Scientist: The target is a bacterial serine-tRNA synthetase type 1 N-terminal domain-containing protein.

Its sequence is: MGLLQRLKDDLRTGIATLRLGTVHAAGRALEETELLRMRLEARKLDQQLSDLYKDIGERAVDMKERGETAEHILHDPEVGRLVREVQALKESRKKLEAEMDEIRNEQ

The starting minibinder is: SRIEEAVRRYFAERKRELRDLLEDLYDALRRYGGGGFTYDELRELLRAVDSFVDSKARIVLEAVRRAAS

Predicted starting complex, target first:
Amino acid sequence: MGLLQRLKDDLRTGIATLRLGTVHAAGRALEETELLRMRLEARKLDQQLSDLYKDIGERAVDMKERGETAEHILHDPEVGRLVREVQALKESRKKLEAEMDEIRNEQ
Amino acid sequence: SRIEEAVRRYFAERKRELRDLLEDLYDALRRYGGGGFTYDELRELLRAVDSFVDSKARIVLEAVRRAAS
Repeated sequence: MGLLQRLKDDLRTGIATLRLGTVHAAGRALEETELLRMRLEARKLDQQLSDLYKDIGERAVDMKERGETAEHILHDPEVGRLVREVQALKESRKKLEAEMDEIRNEQ
Repeated sequence: SRIEEAVRRYFAERKRELRDLLEDLYDALRRYGGGGFTYDELRELLRAVDSFVDSKARIVLEAVRRAAS
């Protein structure tokens, strides 16, 4: 094999590598965009959870200041509704974390 | 091309979603006070999202164009 043919082969190999690298870069770009969306969604869920905990605390303090017993506070329908909302958001947050881990493990 | 236009629409929608999430987060942090990020920081983050999405869209569009050549 002559020098000219080896040079042509090297160029062909380089072009093929560049095309494969472009496909990998595109796949990575799609994944990184989706991961960013998921990270921001997780931040939003975390803030919503924080707000719900504050709402529960404020209601509990208000009820205590009005003379409600601890048992009445724990069985308050609005406290119960807020607690169920917390549980739902925690489950959503857990599922979102699992989805992000799946994308990261796809390489 | 039809594929390129689909890619542009995909990333335009992703940009809109990311910007909406940042604005929602900013609004949520403002409700309870306590030194969340400022409006100027929100604007900087929105510009960063735009730049990020545009960069990723360019990478995907390049791959599409090269596959079509």

Colleague: All the structures and binding outcomes we discuss are computed predictions rather than measurements.

Scientist: What does the first step, Y10W/L29Q in the binder's first helix, do?

Colleague: It ranks better and becomes the current lead. Y10 rests against the target's L30, and the larger tryptophan keeps that contact while reaching T33 and E34. Q29 only grazes the target's Q47, where leucine packed. Elsewhere, binder R14 gains a salt bridge to target E34, and binder L25 meets target K44. The broader ring plausibly helps by covering more surface, but neither substitution is tested alone.

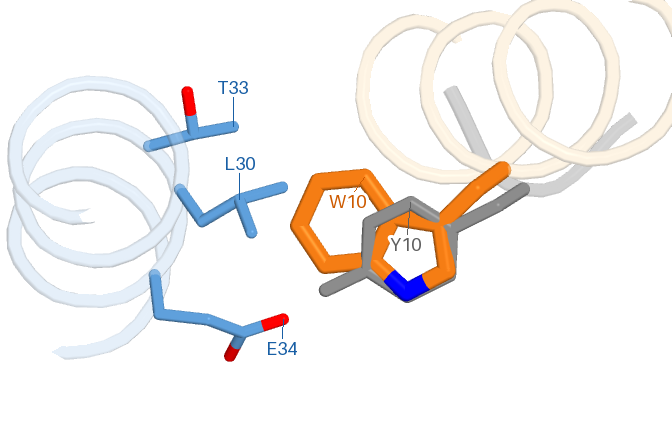
Y10W beside target L30, T33 and E34, with the old side chain gray, the new one orange and target residues blue. Each close-up shows one of several predicted models, with close polar atoms joined by dashes; some don't hold up in repeat predictions, and the text doesn't count them.

Scientist: What about L25E/I59R, with a substitution in each helix?

Colleague: That ranks far worse, so the lead stays. Binder L25 lies against target R43 and K44, and binder I59 against target A25 and A29, but the variant has no reliable placement. Glutamate might seem suited to those basic neighbors, whereas the alanines offer arginine no charge partner. Either change could be responsible.

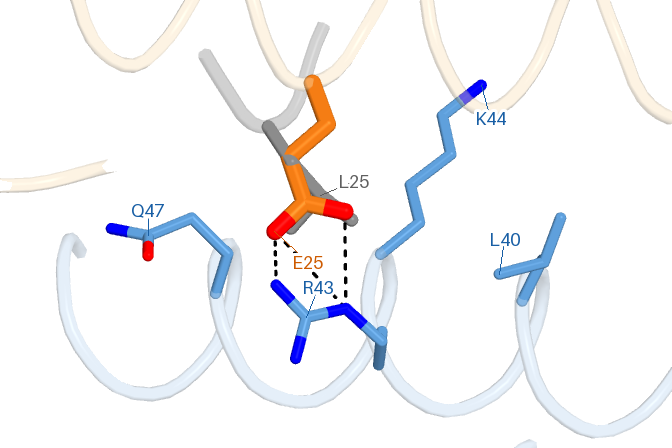
L25E with target L40, R43, K44 and Q47.

Scientist: How does E17S/A28M/Y32R, all in the first helix, fare?

Colleague: It outperforms the current lead in silico, and all three substitutions carry forward. Serine gives up most of E17's contact with target R37. Methionine extends alanine's contact with target Q47 to Q48. R32 packs against target D51 and K54 as tyrosine did, but replaces a hydrogen bond to D55 with salt bridges to D51 and D55. That pairing may outweigh the nearby positive charge of K54, though the credit cannot be divided.

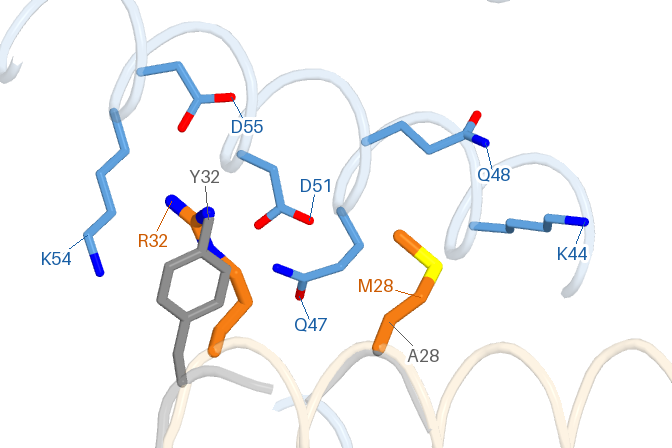
Y32R and A28M with target K44, Q47, Q48, D51, K54 and D55, the old binder overlaid on the new pose.

Scientist: And R32D/A48V?

Colleague: The pair is expected to hurt badly and is dropped. No dependable pose emerges. Aspartate would put a negative charge where arginine pairs with the target's acidic D51 and D55, so repulsion is a reasonable inference. Binder A48, in the second helix, only brushes target L11, but valine's effect there is not isolated.

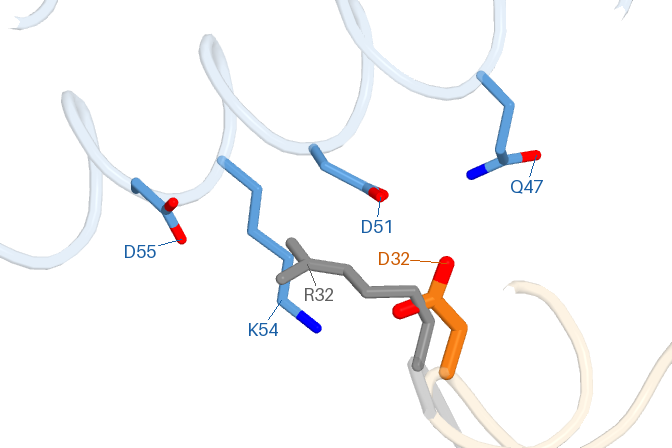
R32D with target Q47, D51, K54 and D55, the variant overlaid on the earlier pose.

Scientist: What happens with L18M alone?

Colleague: It is predicted to be helpful and joins the current lead. From the middle of the first helix, leucine touches target L36, R37 and L40. Methionine keeps them all and adds T33. The gain belongs to this substitution, probably because a longer, flexible side chain fits the patch more fully while staying hydrophobic.

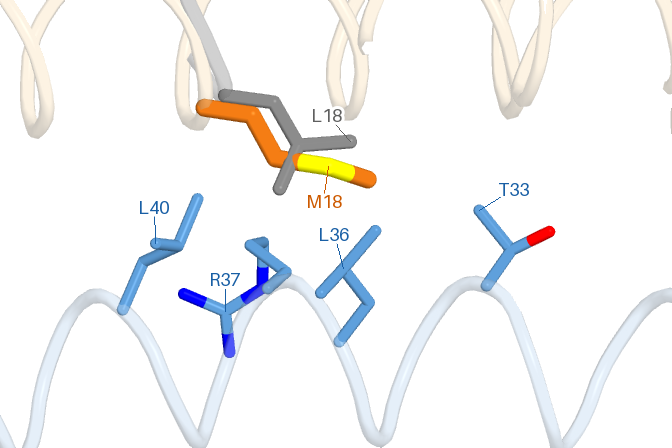
L18M with target T33, L36, R37 and L40.

Scientist: How about F52D in the second helix?

Colleague: It underperforms by a wide margin in silico, so F52 stays. The ring lies across target E32, T33 and L36, whereas aspartate holds no consistent contact and the binder shifts. Losing a large nonpolar surface is a likely cause, perhaps compounded by placing an acid near the target's E32.

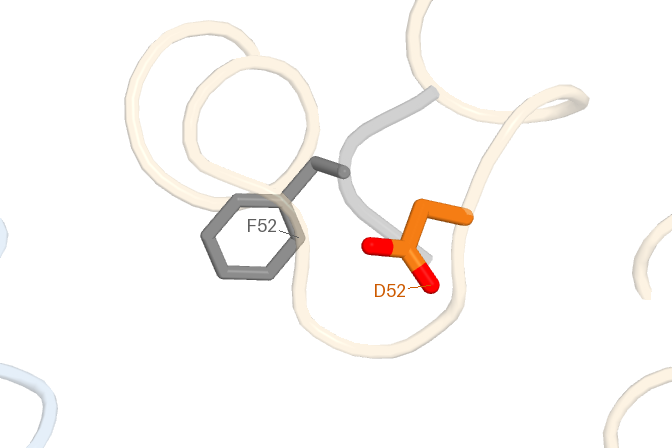
F52D, the old binder overlaid on the new pose, with no target residue close enough to draw.

Scientist: What comes of F11W/M18L/I59M?

Colleague: This step ranks far worse and is set aside. In the lead, binder F11 covers target L30 and T33, and binder I59 covers target A25 and A29. The variant cannot be placed with confidence. M18L undoes the earlier gain, but leucine there did allow a defined pose, which suggests that the bulkier W11 or the reshaped side chain at 59 contributes.

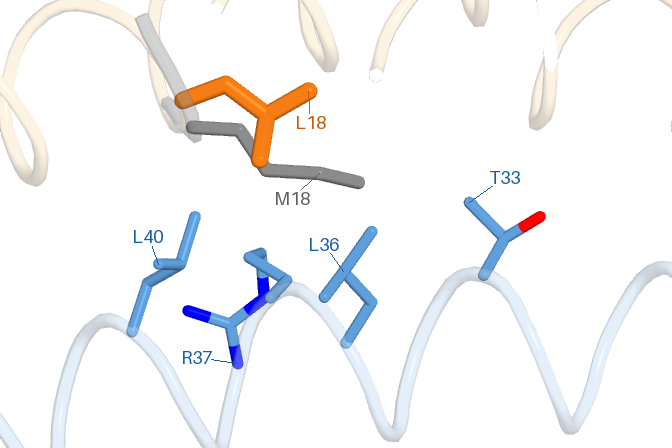
M18L with target T33, L36, R37 and L40, the variant overlaid on the earlier pose.

Scientist: And L25F/A63Q?

Colleague: It is predicted to be very harmful, leaving the lead unchanged. Binder L25 packs against target R43 and K44, and binder A63 skims target T22 and A26. Neither replacement keeps a stable contact. The pose moves, separating binder L22 from target L40, and binder I59 from target A25 and A29. One or both larger side chains may fit poorly between the helices.

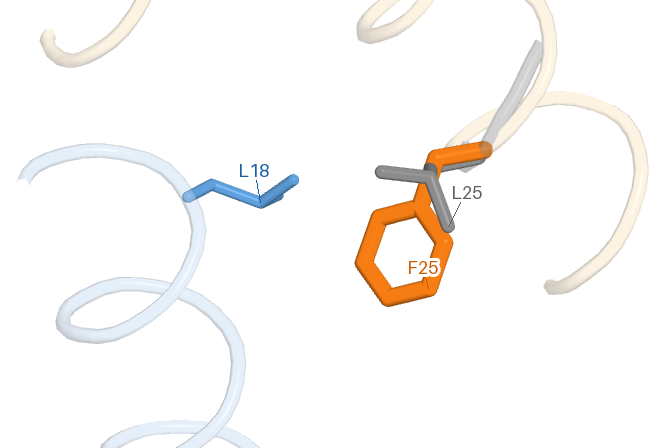
L25F with target L18, the old binder overlaid on the new pose.

Scientist: Where does F11D/M28F land?

Colleague: It ranks far below the current lead, with no trustworthy pose. Aspartate would replace the ring against target L30 and T33 with a small charged group, while phenylalanine would put a rigid ring where methionine meets target Q47 and Q48. Lost hydrophobic packing at binder position 11 is a plausible cause, though both changes may matter.

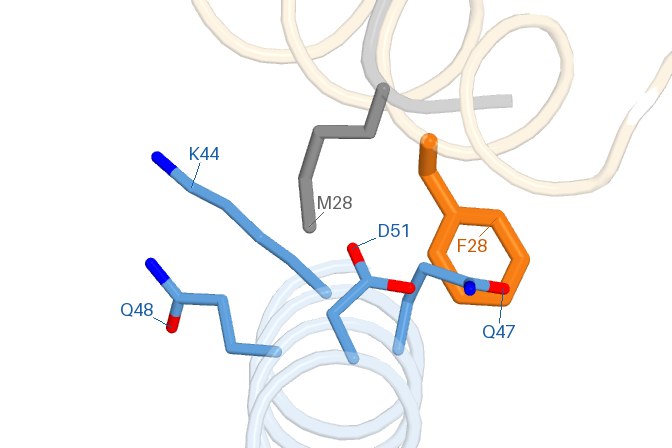
M28F with target K44, Q47, Q48 and D51, the variant overlaid on the earlier pose.

Scientist: What does M28Y do by itself?

Colleague: It ranks worse, so methionine remains. Tyrosine keeps the packing against target Q47 and Q48 and even adds a hydrogen bond to Q48. The contacts do not explain the decline, and they show that an extra hydrogen bond need not improve a design.

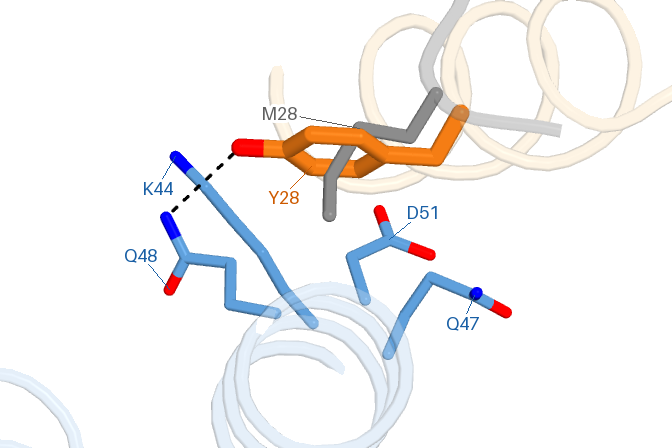
M28Y with target K44, Q47, Q48 and D51.

Scientist: What about A63P, late in the second helix?

Colleague: It is expected to hurt greatly and is not kept. Alanine makes only glancing contact with target T22 and A26, yet with proline the binder has no convincing placement. Proline lacks the backbone hydrogen that helical bonding needs, so it probably distorts the helix carrying the binder's I59 and V60.

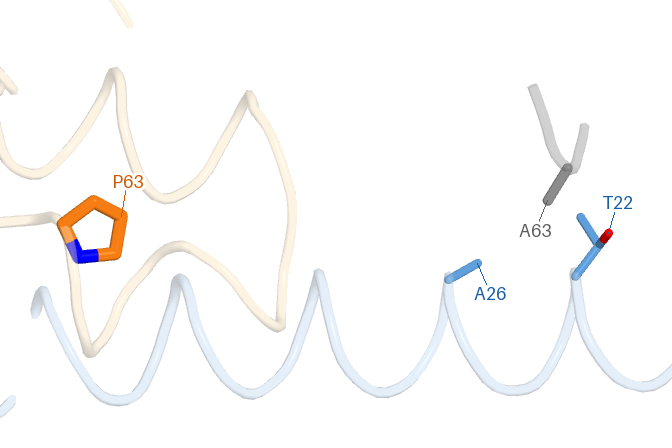
A63P with target T22 and A26, the variant overlaid on the earlier pose.

Scientist: How does S17G/M18R compare?

Colleague: It heavily underperforms the lead in silico, and its pose is uncertain. In the lead, binder S17 rests on target R37, and binder M18 on target T33, L36, R37 and L40. Arginine would bring a positive charge among those leucines and beside R37, while glycine could loosen the helix. Either might account for the loss.

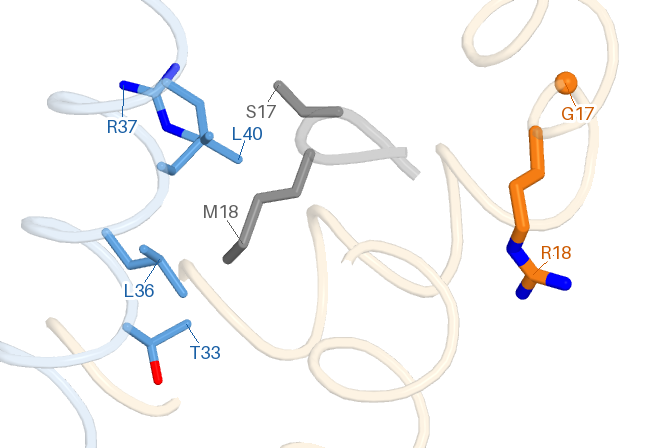
M18R and S17G with target T33, L36, R37 and L40, the variant overlaid on the earlier pose.

Scientist: And M18P/R32E/F52N?

Colleague: That ranks far worse and is discarded. No reliable complex is predicted, and each change has a possible cost. Proline could disrupt the first helix where M18 packs. Glutamate would face target D51 and D55 with a like charge instead of forming salt bridges. Asparagine removes the ring that covers target E32, T33 and L36.

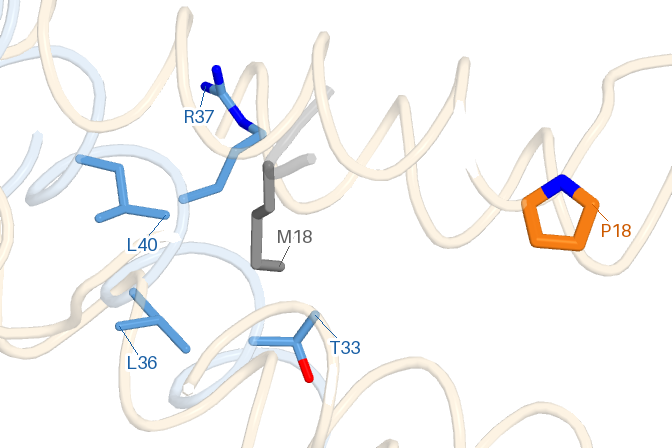
M18P with target T33, L36, R37 and L40, the variant overlaid on the earlier pose.

Scientist: What is the prediction for F11H/A67L?

Colleague: It is expected to do substantial harm, so the lead holds. The binder adopts a different pose, in which histidine loses F11's packing against target L30 and T33. Position 67, near the binder's end, has no lasting contact as alanine or leucine. The smaller, more polar ring at 11 is the likelier cause, although it is not isolated.

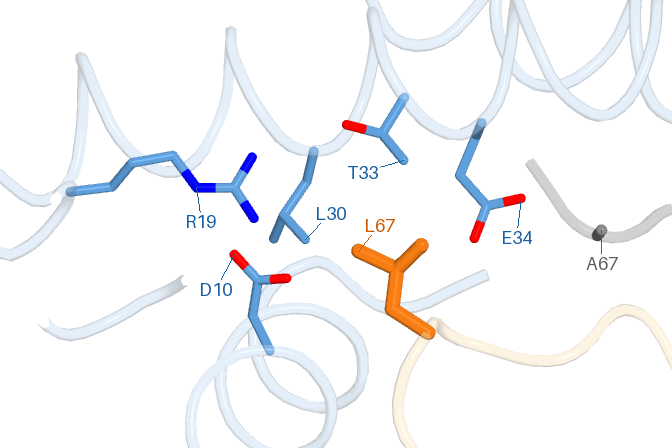
A67L with target D10, R19, L30, T33 and E34, the old binder overlaid on the new pose.

Scientist: How about L25R/I59L?

Colleague: It is predicted to be harmless, ranking about level with the current lead without replacing it. Like leucine, R25 packs against target R43 and K44, despite the like charge of R43. Its long hydrocarbon stem may stand in for leucine. L59 keeps target A25 but loses A29, and binder M28 picks up target K44. Small gains and losses may cancel.

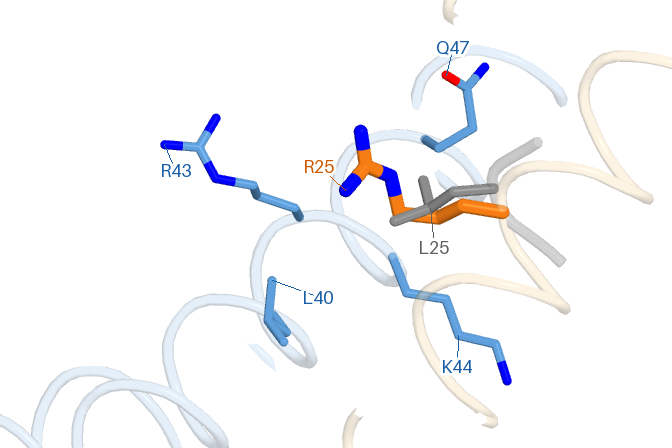
L25R with target L40, R43, K44 and Q47.

Scientist: What does F11W/D24N/I59A give?

Colleague: A much worse ranking, so none of it is kept. There is no credible pose to inspect, but asparagine would forfeit D24's salt bridge to target K44, and alanine has less reach than isoleucine toward target A25 and A29. Tryptophan may crowd F11's site at target L30 and T33, although both steps containing it also change binder position 59.

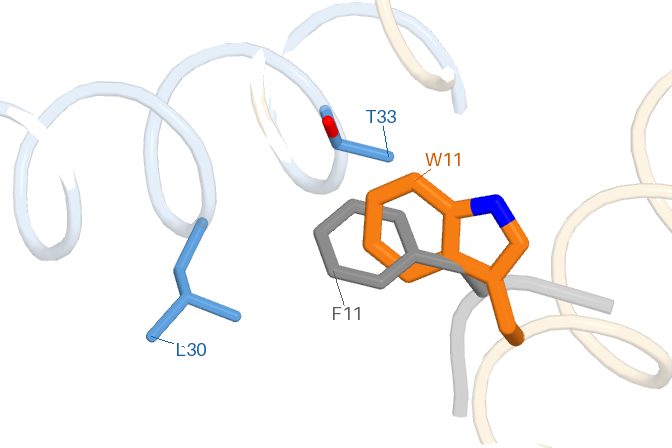
F11W with target L30 and T33, the variant overlaid on the earlier pose.

Scientist: And M18F/F52R/V60Y?

Colleague: In silico it underperforms the lead severely, with no clear placement. Arginine removes the F52 ring, whose replacement by aspartate was already costly. Phenylalanine is less adaptable than M18 against target L36 and L40, and tyrosine may be too large where V60 meets target A26 and L30. Their separate effects are unknown.

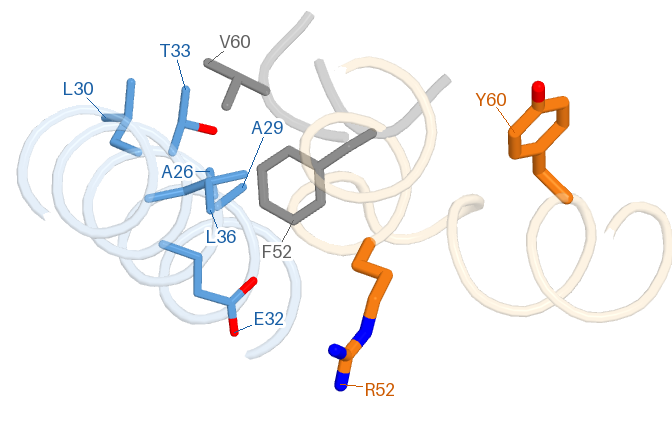
F52R and V60Y with target A26, A29, L30, E32, T33 and L36, the variant overlaid on the earlier pose.

Scientist: How does F11Y/L21S turn out?

Colleague: It ranks worse and is not adopted. Tyrosine preserves the packing against target L30 and T33 and adds a hydrogen bond to the backbone of A29, while binder M28 gains target K44. However, L21 spans target L40, E41 and K44, and serine reaches only L40. That lost coverage may outweigh the additions, though tyrosine could carry its own cost.

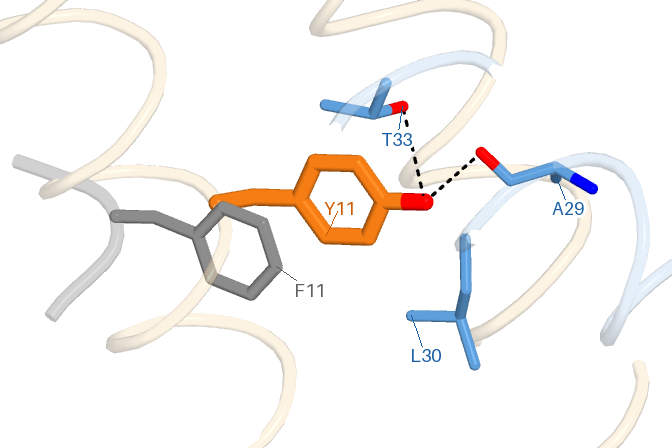
F11Y with target A29, L30 and T33.

Scientist: What about L25F/I59Y/A67Y?

Colleague: This step is predicted to be strongly harmful. The pose shifts, and none of the new rings settles against the target. The packing of L25 and I59 disappears, and A67 had none to lose. Binder L21 also leaves target K44, and binder V60 leaves target L30. Both steps containing L25F displace the binder, suggesting that a ring fits poorly there, but neither tests it alone.

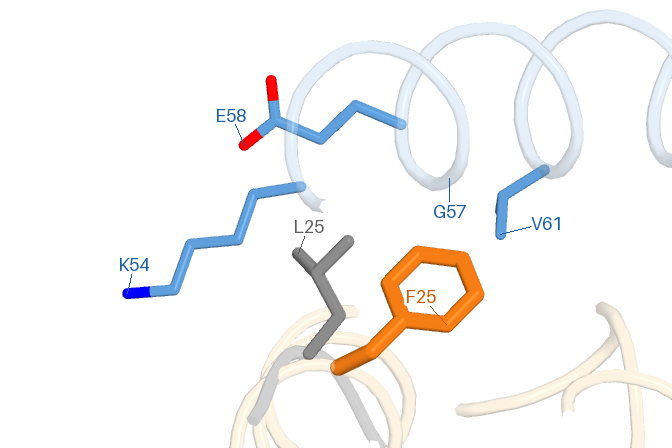
L25F with target K54, G57, E58 and V61, the old binder overlaid on the new pose.

Scientist: Which design is best overall?

Colleague: The one carrying Y10W/E17S/L18M/A28M/L29Q/Y32R. It ranks far better than the start, and its interface is predicted with confidence.

Its sequence is: SRIEEAVRRWFAERKRSMRDLLEDLYDMQRRRGGGGFTYDELRELLRAVDSFVDSKARIVLEAVRRAAS

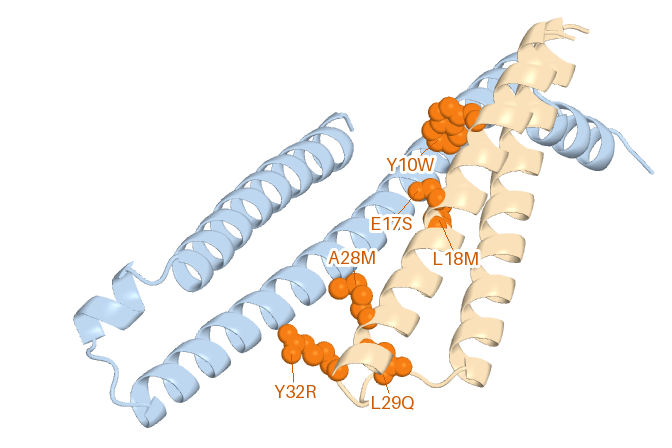
The whole final complex, with the target pale blue, the binder pale orange and side chains that differ from the start as orange spheres.

Scientist: So what does this target want from a binder?

Colleague: The predictions favor a well-fitted hydrophobic strip along its helix. The binder's W10 and F11 cover target L30 and T33, its M18, L21 and L22 gather around target L40, and its F52 covers target T33 and L36. Aliphatic I59 and V60 meet the target's A25, A26, A29 and L30. Flexible methionine is favored over leucine at binder position 18 and over tyrosine at 28, while position 25 accepts leucine or, alongside I59L, arginine.

They also favor complementary charges around that strip: binder R14 with target E34, binder D24 with target K44, binder K56 with target E32, and binder R32 with target D51 and D55.

The clearest things to avoid in the binder are aspartate at 52 and proline at 63. Combined steps also argue, less directly, against acids at 32, replacing F11, shortening L21, and rings at 25, 59 or 60.